Designing a minibinder against phosphoglycerate mutase

An arginine stands out on one helix of the target, an alphaproteobacterial phosphoglycerate mutase, offering a charged tip for pairing and a long stem for packing. An 84-residue minibinder lays its β-sheet across this site. Every structure and binding effect here is a computer prediction, not a measurement.

Target sequence: MKTLMLLRHAKSAWSNPALGDHDRPLNERGRKAADRMGRYMAEEGLTPDLVCSSTSARTRETWRRLSAAAGYDHEPRFERSLYLGEPRDYLQILHALPDRVGRVLMLGHSPGIETLARALTGDGDQADMVALAGSYPTGALTEIVFDDGWSGVQPGSGRLRRFVRPRLLD

Starting binder: MKLRVIRVVLKGDWNDDPEIPYLFVIDLIIDEDKNEIIEARYELSSKGAKFSEEEIKKIIEEEAEKVAKKEGLKVKIRINKVKS

Predicted complex (target, then binder):
């Protein structure tokens, strides 16, 4: 059984016109949401074996905050292809993962990350499936499980285990 | 109201050109109390595929009809693009 966790970066700042999109940081709300998601992941035992992330400032900062809050010390694989990546960019990475990786966390951007989350989930708790069919806010975490290896990941092959929005956490 | 989702995923190459892939995700929202498909939400992920609004609507209506026949549902949908 393989577990994929998809995390949309936390809320970013609009404020500095001297920065390009790639370099925009989180805002204060986004930093708090990243911290809260880190605590949630630790509480729920969602520790990844491998972390892959877009190269952008906002995904890097989301990971720094989340990992500090969770007590994780992973060194992420930074993948330029995940910066504003499409679903196939994620799938290329997934299909190449070695079998020893059981749990992977991927940090990325809308719309590609949420389209992938929806495309991969063929079944799950219907309240979660209905929620996933709606909005996919910054900081949202999707956990998807697959019965087969990484090379078998394809549209509809996953079961939705959880869909977590940071605003709904206490 | 008791809701269910049936997700239809279509993937391929636009006009059989492997350099123009597409992924079409359609969420059919079902009102379980009325036994109806009441909404279709969709996303199209593509670098260069040029589906017209008319083509998108036709594809979604065809898929909703297929699901409705298989599941014994009525179709009374409004179609919405998922916003990110």
């Amino acid at each position: 059984m393989k577990t994929l966790m998809l995390l949309r970066h936390a809320k970013s700042a609009w404020s500095n016109p001297a920065l390009g999109d790639h370099d925009r940081p989180l805002n204060e709300r986004g930093r708090k949401a990243a911290d809260r998601m880190g605590r949630y992941m630790a509480e729920e035992g969602l520790t990844p074996d491998l972390v892959c992330s877009s190269t952008s400032a906002r995904t890097r900062e989301t990971w720094r905050r989340l990992s500090a809050a969770a007590g994780y010390d992973h060194e992420p694989r930074f993948e330029r292809s995940l910066y504003l990546g499409e679903p196939r960019d994620y799938l290329q990475i997934l299909h190449a993962l070695p079998d020893r990786v059981g749990r992977v966390l991927m940090l990325g951007h809308s719309p590609g990350i949420e389209t992938l989350a929806r495309a991969l989930t063929g079944d799950g708790d219907q309240a979660d499936m209905v929620a996933l069919a709606g909005s996919y806010p910054t900081g949202a975490l999707t956990e998807i499980v697959f019965d087969d290896g990484w090379s078998g990941v394809q549209p509809g092959s996953g079961r939705l285990r959880r869909f977590v929005r940071p605003r709904l956490l206490d | 109201m008791k809701l269910r989702v049936i997700r239809v995923v279509l993937k391929g190459d636009w006009n059989d050109d492997p350099e123009i892939p597409y992924l079409f995700v359609i969420d059919l929202i079902i009102d379980e109390d009325k036994n109806e498909i009441i909404e279709a939400r969709y996303e199209l992920s593509s670098k260069g595929a040029k589906f017209s609004e008319e083509e998108i609507k036709k594809i979604i209506e065809e898929e909703a009809e297929k699901v409705a026949k298989k599941e014994g549902l009525k179709v009374k949908i409004r179609i919405n693009k998922v916003k990110s």

Each variant is built on, and compared with, the best design so far, called the parent. All edits are in the binder.

1. V25Y with R41M is predicted to bind much more weakly. In the parent, Val25 on strand 2 rests against target Ala119, and Arg41 on strand 3 hydrogen-bonds to the backbone of target Ala133. The variant cannot be placed reliably, so crowding by tyrosine and loss of that bond are only possible causes.

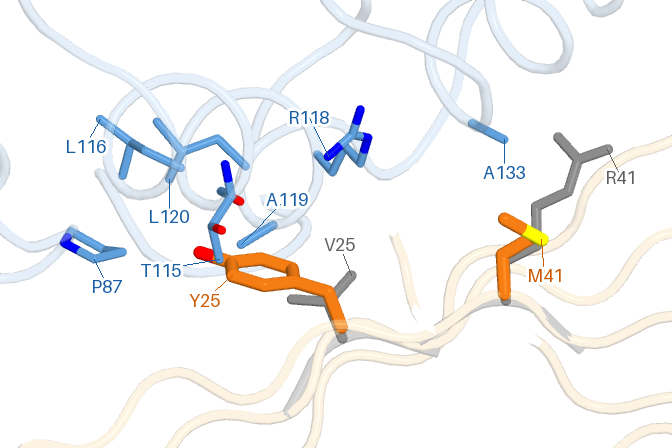
V25Y and R41M overlaid on the parent's pose, with old side chains gray, new ones orange and target residues, including Ala119 and Ala133, blue. The close-ups each come from a single predicted structure, whose polar contacts are dashed; the description keeps to bonds found in a majority of the models.

2. R7F gives a large predicted loss. Arg7, on strand 1, lies against target Arg118 and hydrogen-bonds to its backbone and to target Thr121. Phenylalanine cannot make these bonds, which may matter in this parent, but no dependable pose emerges to show what the ring does instead.

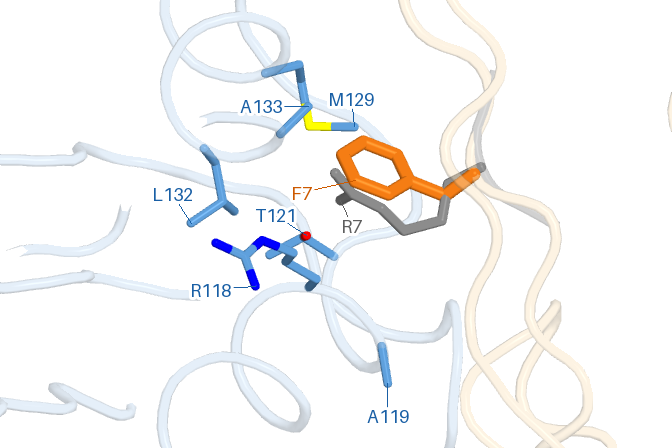
R7F overlaid on the parent's pose, near target Arg118 and Thr121.

3. R4K underperforms in silico. Both side chains are positive, and both lean on target Gln126 from strand 1, so the contacts do not explain the difference.

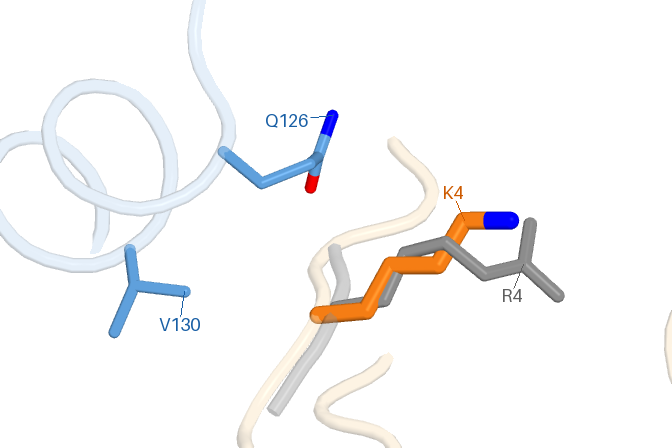
R4K beside target Gln126 and Val130.

4. L3M with S84H is predicted to bind more tightly and becomes the parent. On strand 1, methionine meets target Val130 as leucine does. At the binder's C-terminus, histidine keeps serine's contact with target Pro111 and also reaches target Glu114, packing against it and forming a hydrogen bond. That reach is a plausible cause, although neither edit is tested alone.

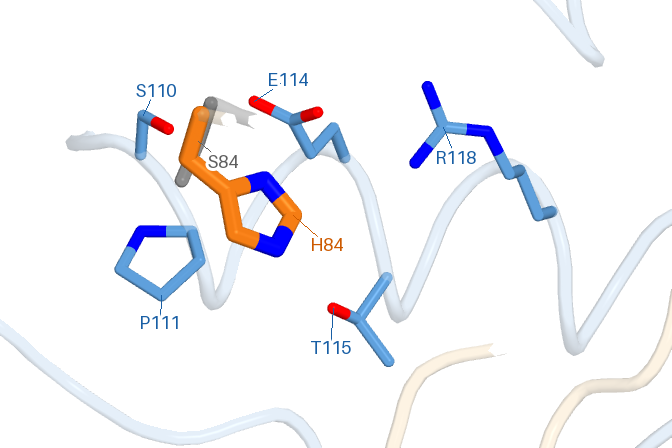
S84H beside target Pro111 and Glu114.

5. L23M, D27S and V82I bring a large predicted gain, and all are carried forward. On strand 2, Met23 keeps leucine's contact with target Pro87, while Ser27 largely withdraws from target Ala133. On strand 4, Ile82 settles against target Arg118, which valine only grazes. Binder Val25 also gains contact with Arg118, and binder Glu43 no longer sits near the like charge of target Glu114. Better packing and less repulsion may both help, but the credit cannot be divided.

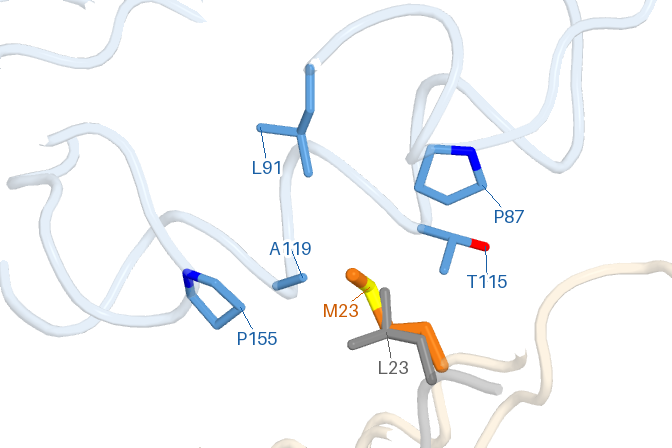
L23M near target Pro87, Leu91 and Ala119.

6. Combining V5H, V9W and I82D causes a large predicted loss, with no trustworthy pose. In the parent, strand 1 sets Val5 against target Met129 and Val130, and Val9 against target Ala119 and Pro155, while Ile82 covers target Arg118. Adding polarity, bulk and charge to these hydrophobic contacts could disrupt any of them.

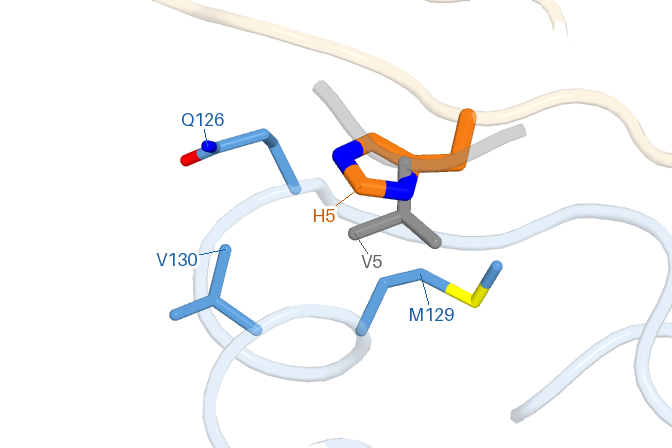
V5H with target Gln126, Met129 and Val130.

7. V5L with R7G underperforms badly in silico, and the binder docks differently. Leu5 now meets target Arg118, Leu132 and Ala133, giving up valine's packing partners and its backbone hydrogen bond to target Gln126. Gly7, lacking a side chain, loses arginine's bonds and merely brushes target Thr115. These positions may together hold strand 1 in register.

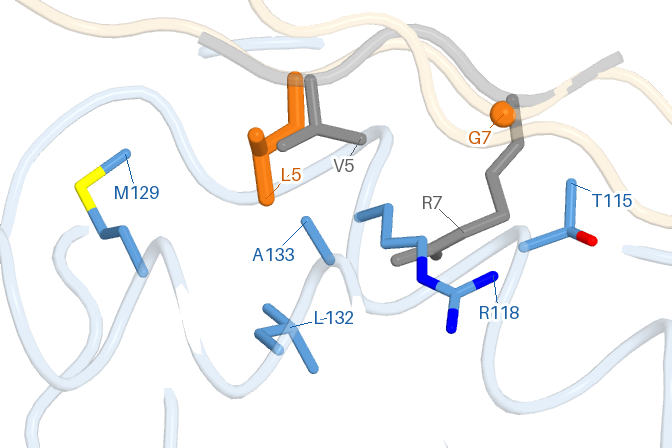
V5L and R7G, with the parent overlaid on the new pose, near target Thr115, Arg118 and Leu132.

8. The variant carrying M3I and V9L is predicted to bind far more weakly. Ile3 contacts target Val130, which Met3 only skims in this parent, and Leu9 keeps valine's target partners, Ala119 and Pro155. Binder Arg41 gains a hydrogen bond to the Val130 backbone, but binder Arg4, Pro21 and Ser45 lose touch with target Gln126, Arg88 and Pro87, respectively. Perhaps the longer leucine tilts the sheet, though M3I could contribute.

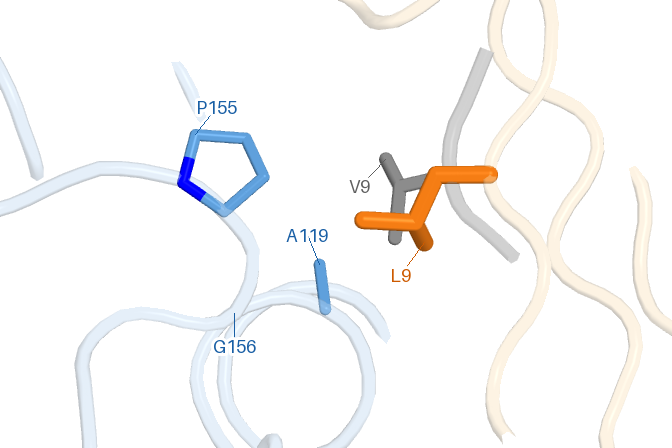
V9L beside target Ala119 and Pro155.

9. V9H with K47P produces a large predicted loss. His9 retains valine's packing and adds a hydrogen bond to the backbone of target Ala119, a residue that binder Met23 now also touches. Loop position 47 hardly reaches the target before or after. The contacts leave the loss unexplained, though burying a polar ring or stiffening the loop could be costly.

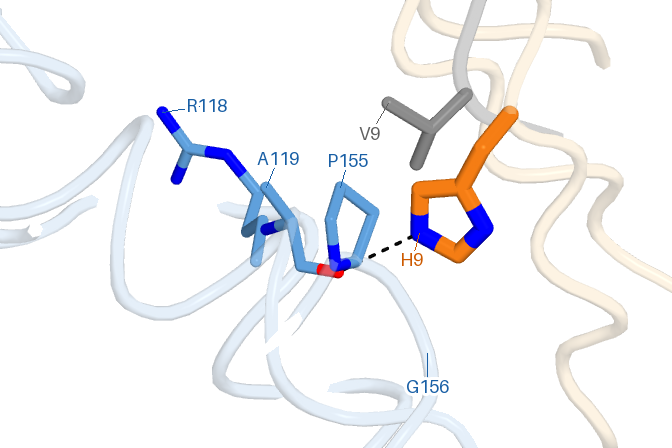
V9H beside target Ala119 and Pro155.

10. S45M outperforms the parent in silico and is kept. From strand 3, serine touches only target Pro87, whereas the long, flexible methionine spans target Glu86, Pro87, Pro111 and Thr115. Binder Lys47 gains a salt bridge to Glu86, while binder Arg7 loses its bond to the backbone of target Thr121. This edit stands alone, so it earns the credit, probably by filling space that serine leaves open.

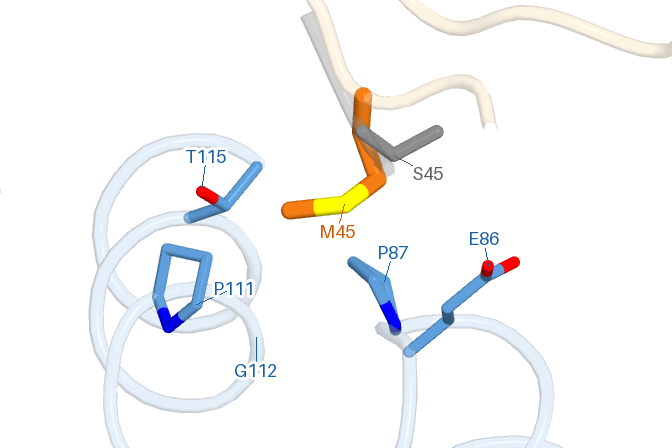
S45M among target Glu86, Pro87, Pro111 and Thr115.

11. With M45S and H84V, the design is predicted to bind more weakly. Ser45 keeps target Pro87 and Thr115 but falls short of Glu86 and Pro111. Val84 still meets target Pro111 but loses histidine's packing and hydrogen bond with Glu114. Both edits remove contacts acquired in earlier gains, so either could contribute.

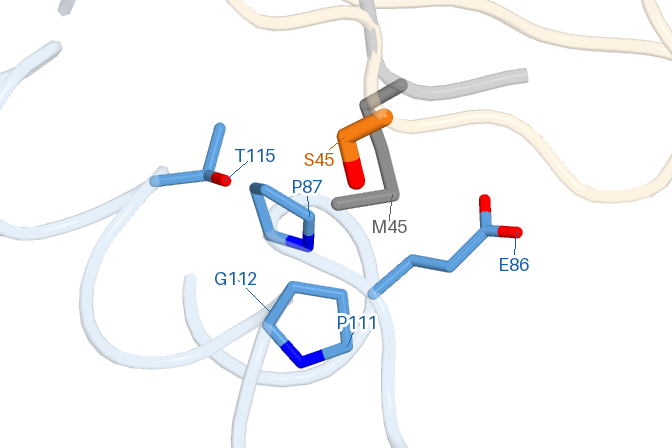
M45S among target Glu86, Pro87, Pro111 and Thr115.

12. R7F, M45A and G48I leave predicted binding about unchanged, and the parent stays. Phe7 trades arginine's hydrogen bonds for packing across target Arg118, Thr121, Met129, Leu132 and Ala133. Ala45 retains only target Pro87, and loop position 48 makes no lasting contact either way. Binder Lys47 swaps its salt bridge to target Glu86 for a backbone hydrogen bond. Gains around the ring may offset losses around position 45. Given variant 2, the effect of Phe7 seems to depend on the rest of the binder.

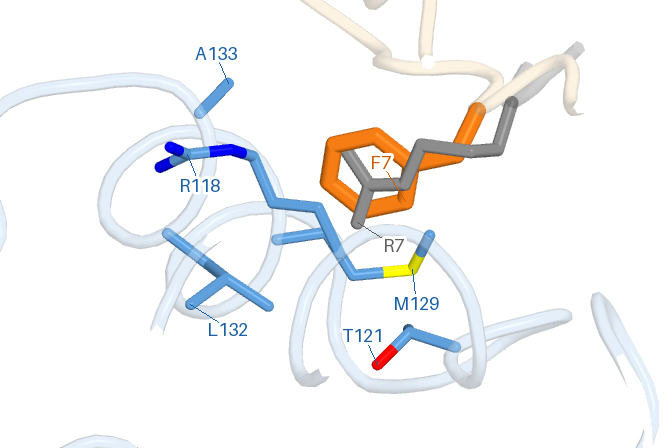
R7F among target Arg118, Met129, Leu132 and Ala133.

13. S27W is predicted to bind much more weakly. Serine scarcely reaches target Ala133, and the tryptophan variant has no reliable pose. Since the smaller aspartate and serine are both accommodated, the likely problem is too little room for the ring.

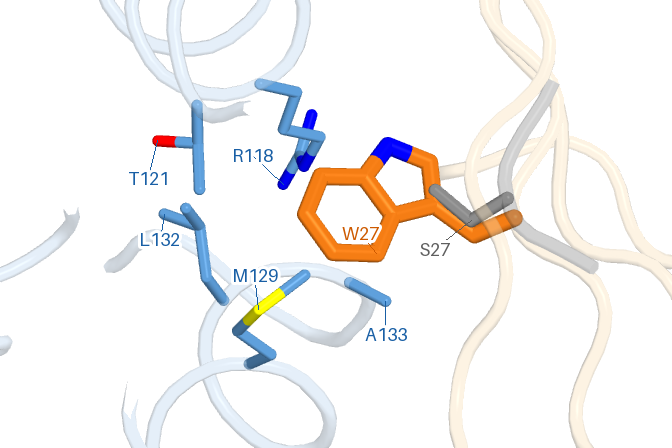
S27W near target Arg118, Leu132 and Ala133.

14. R7F, V25F and R41K together underperform by a wide margin in silico. Phe7 packs as in variant 12, and Lys41 hydrogen-bonds to the backbone of target Ala133, a residue that arginine rests against. Phe25 keeps target Ala119 but exchanges Arg118 for Pro87 and Thr115. Meanwhile binder Met23 loses Pro87, and binder Glu43 loses its packing and hydrogen bond with Thr115. The ring at 25 may be displacing its neighbors, which would also fit variant 1, though neither variant isolates it.

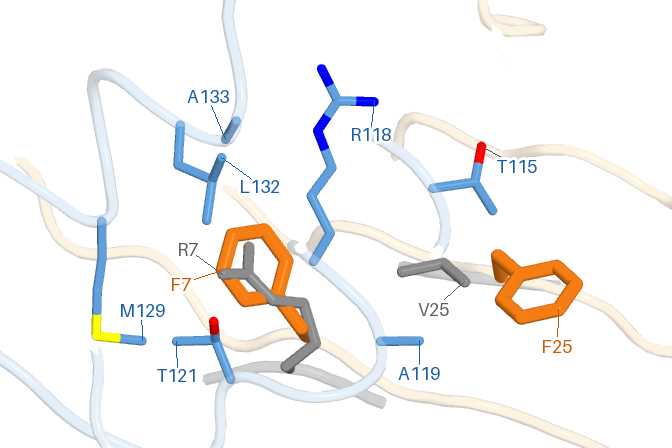
R7F and V25F near target Thr115, Arg118, Ala119 and Met129.

15. R4L, E43A and M45I yield a large predicted loss and no credible pose. In the parent, Arg4 touches target Gln126, Met45 spans target Pro87 and Pro111, and Glu43 on strand 3 forms a salt bridge with target Arg118 and a hydrogen bond with Thr115. Alanine can make neither polar interaction, but the other edits may share the blame.

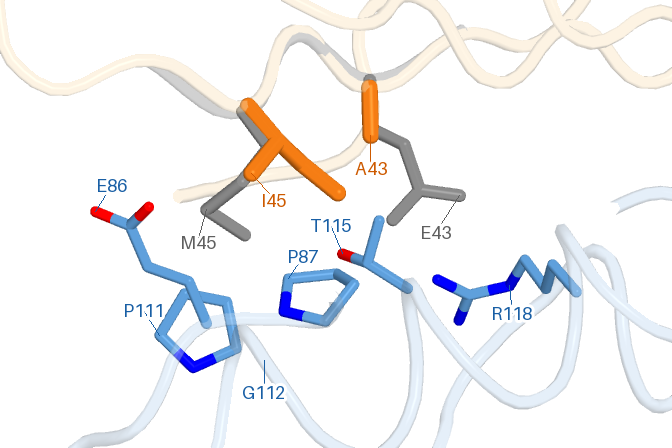
E43A and M45I overlaid on the parent's pose, near target Pro87, Thr115 and Arg118.

The best design overall is variant 10, which carries L3M, L23M, D27S, S45M, V82I and S84H and is predicted to bind far more tightly than the start.

Final binder: MKMRVIRVVLKGDWNDDPEIPYMFVISLIIDEDKNEIIEARYELMSKGAKFSEEEIKKIIEEEAEKVAKKEGLKVKIRINKIKH

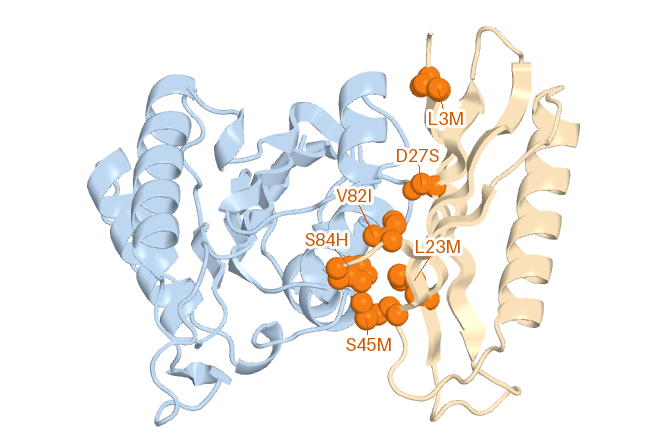
The final complex, with the target pale blue, the binder pale orange and side chains that differ from the start as orange spheres.

The predictions favor a binder that surrounds target Arg118, with modest hydrophobic side chains at binder positions 25 and 82, a glutamate at 43 to pair with the charge, and an arginine at 7 to bond to the backbone. Phenylalanine at 7 is tolerated in only one combination. On strand 1, they favor arginine over lysine at 4, valine at 5 against target Met129 and Val130, and valine at 9 against target Ala119 and Pro155.

Around target Pro87 and Pro111, methionine at binder position 45 has the most direct support. Methionine at 23, and histidine at 84 bonding to target Glu114, are favored as parts of combined edits. The predictions argue for keeping position 27 small. Less certainly, because the edits come in groups, they argue against larger residues at 5 and 9, aromatic rings at 25, and stripping the side chain from 7 or 43.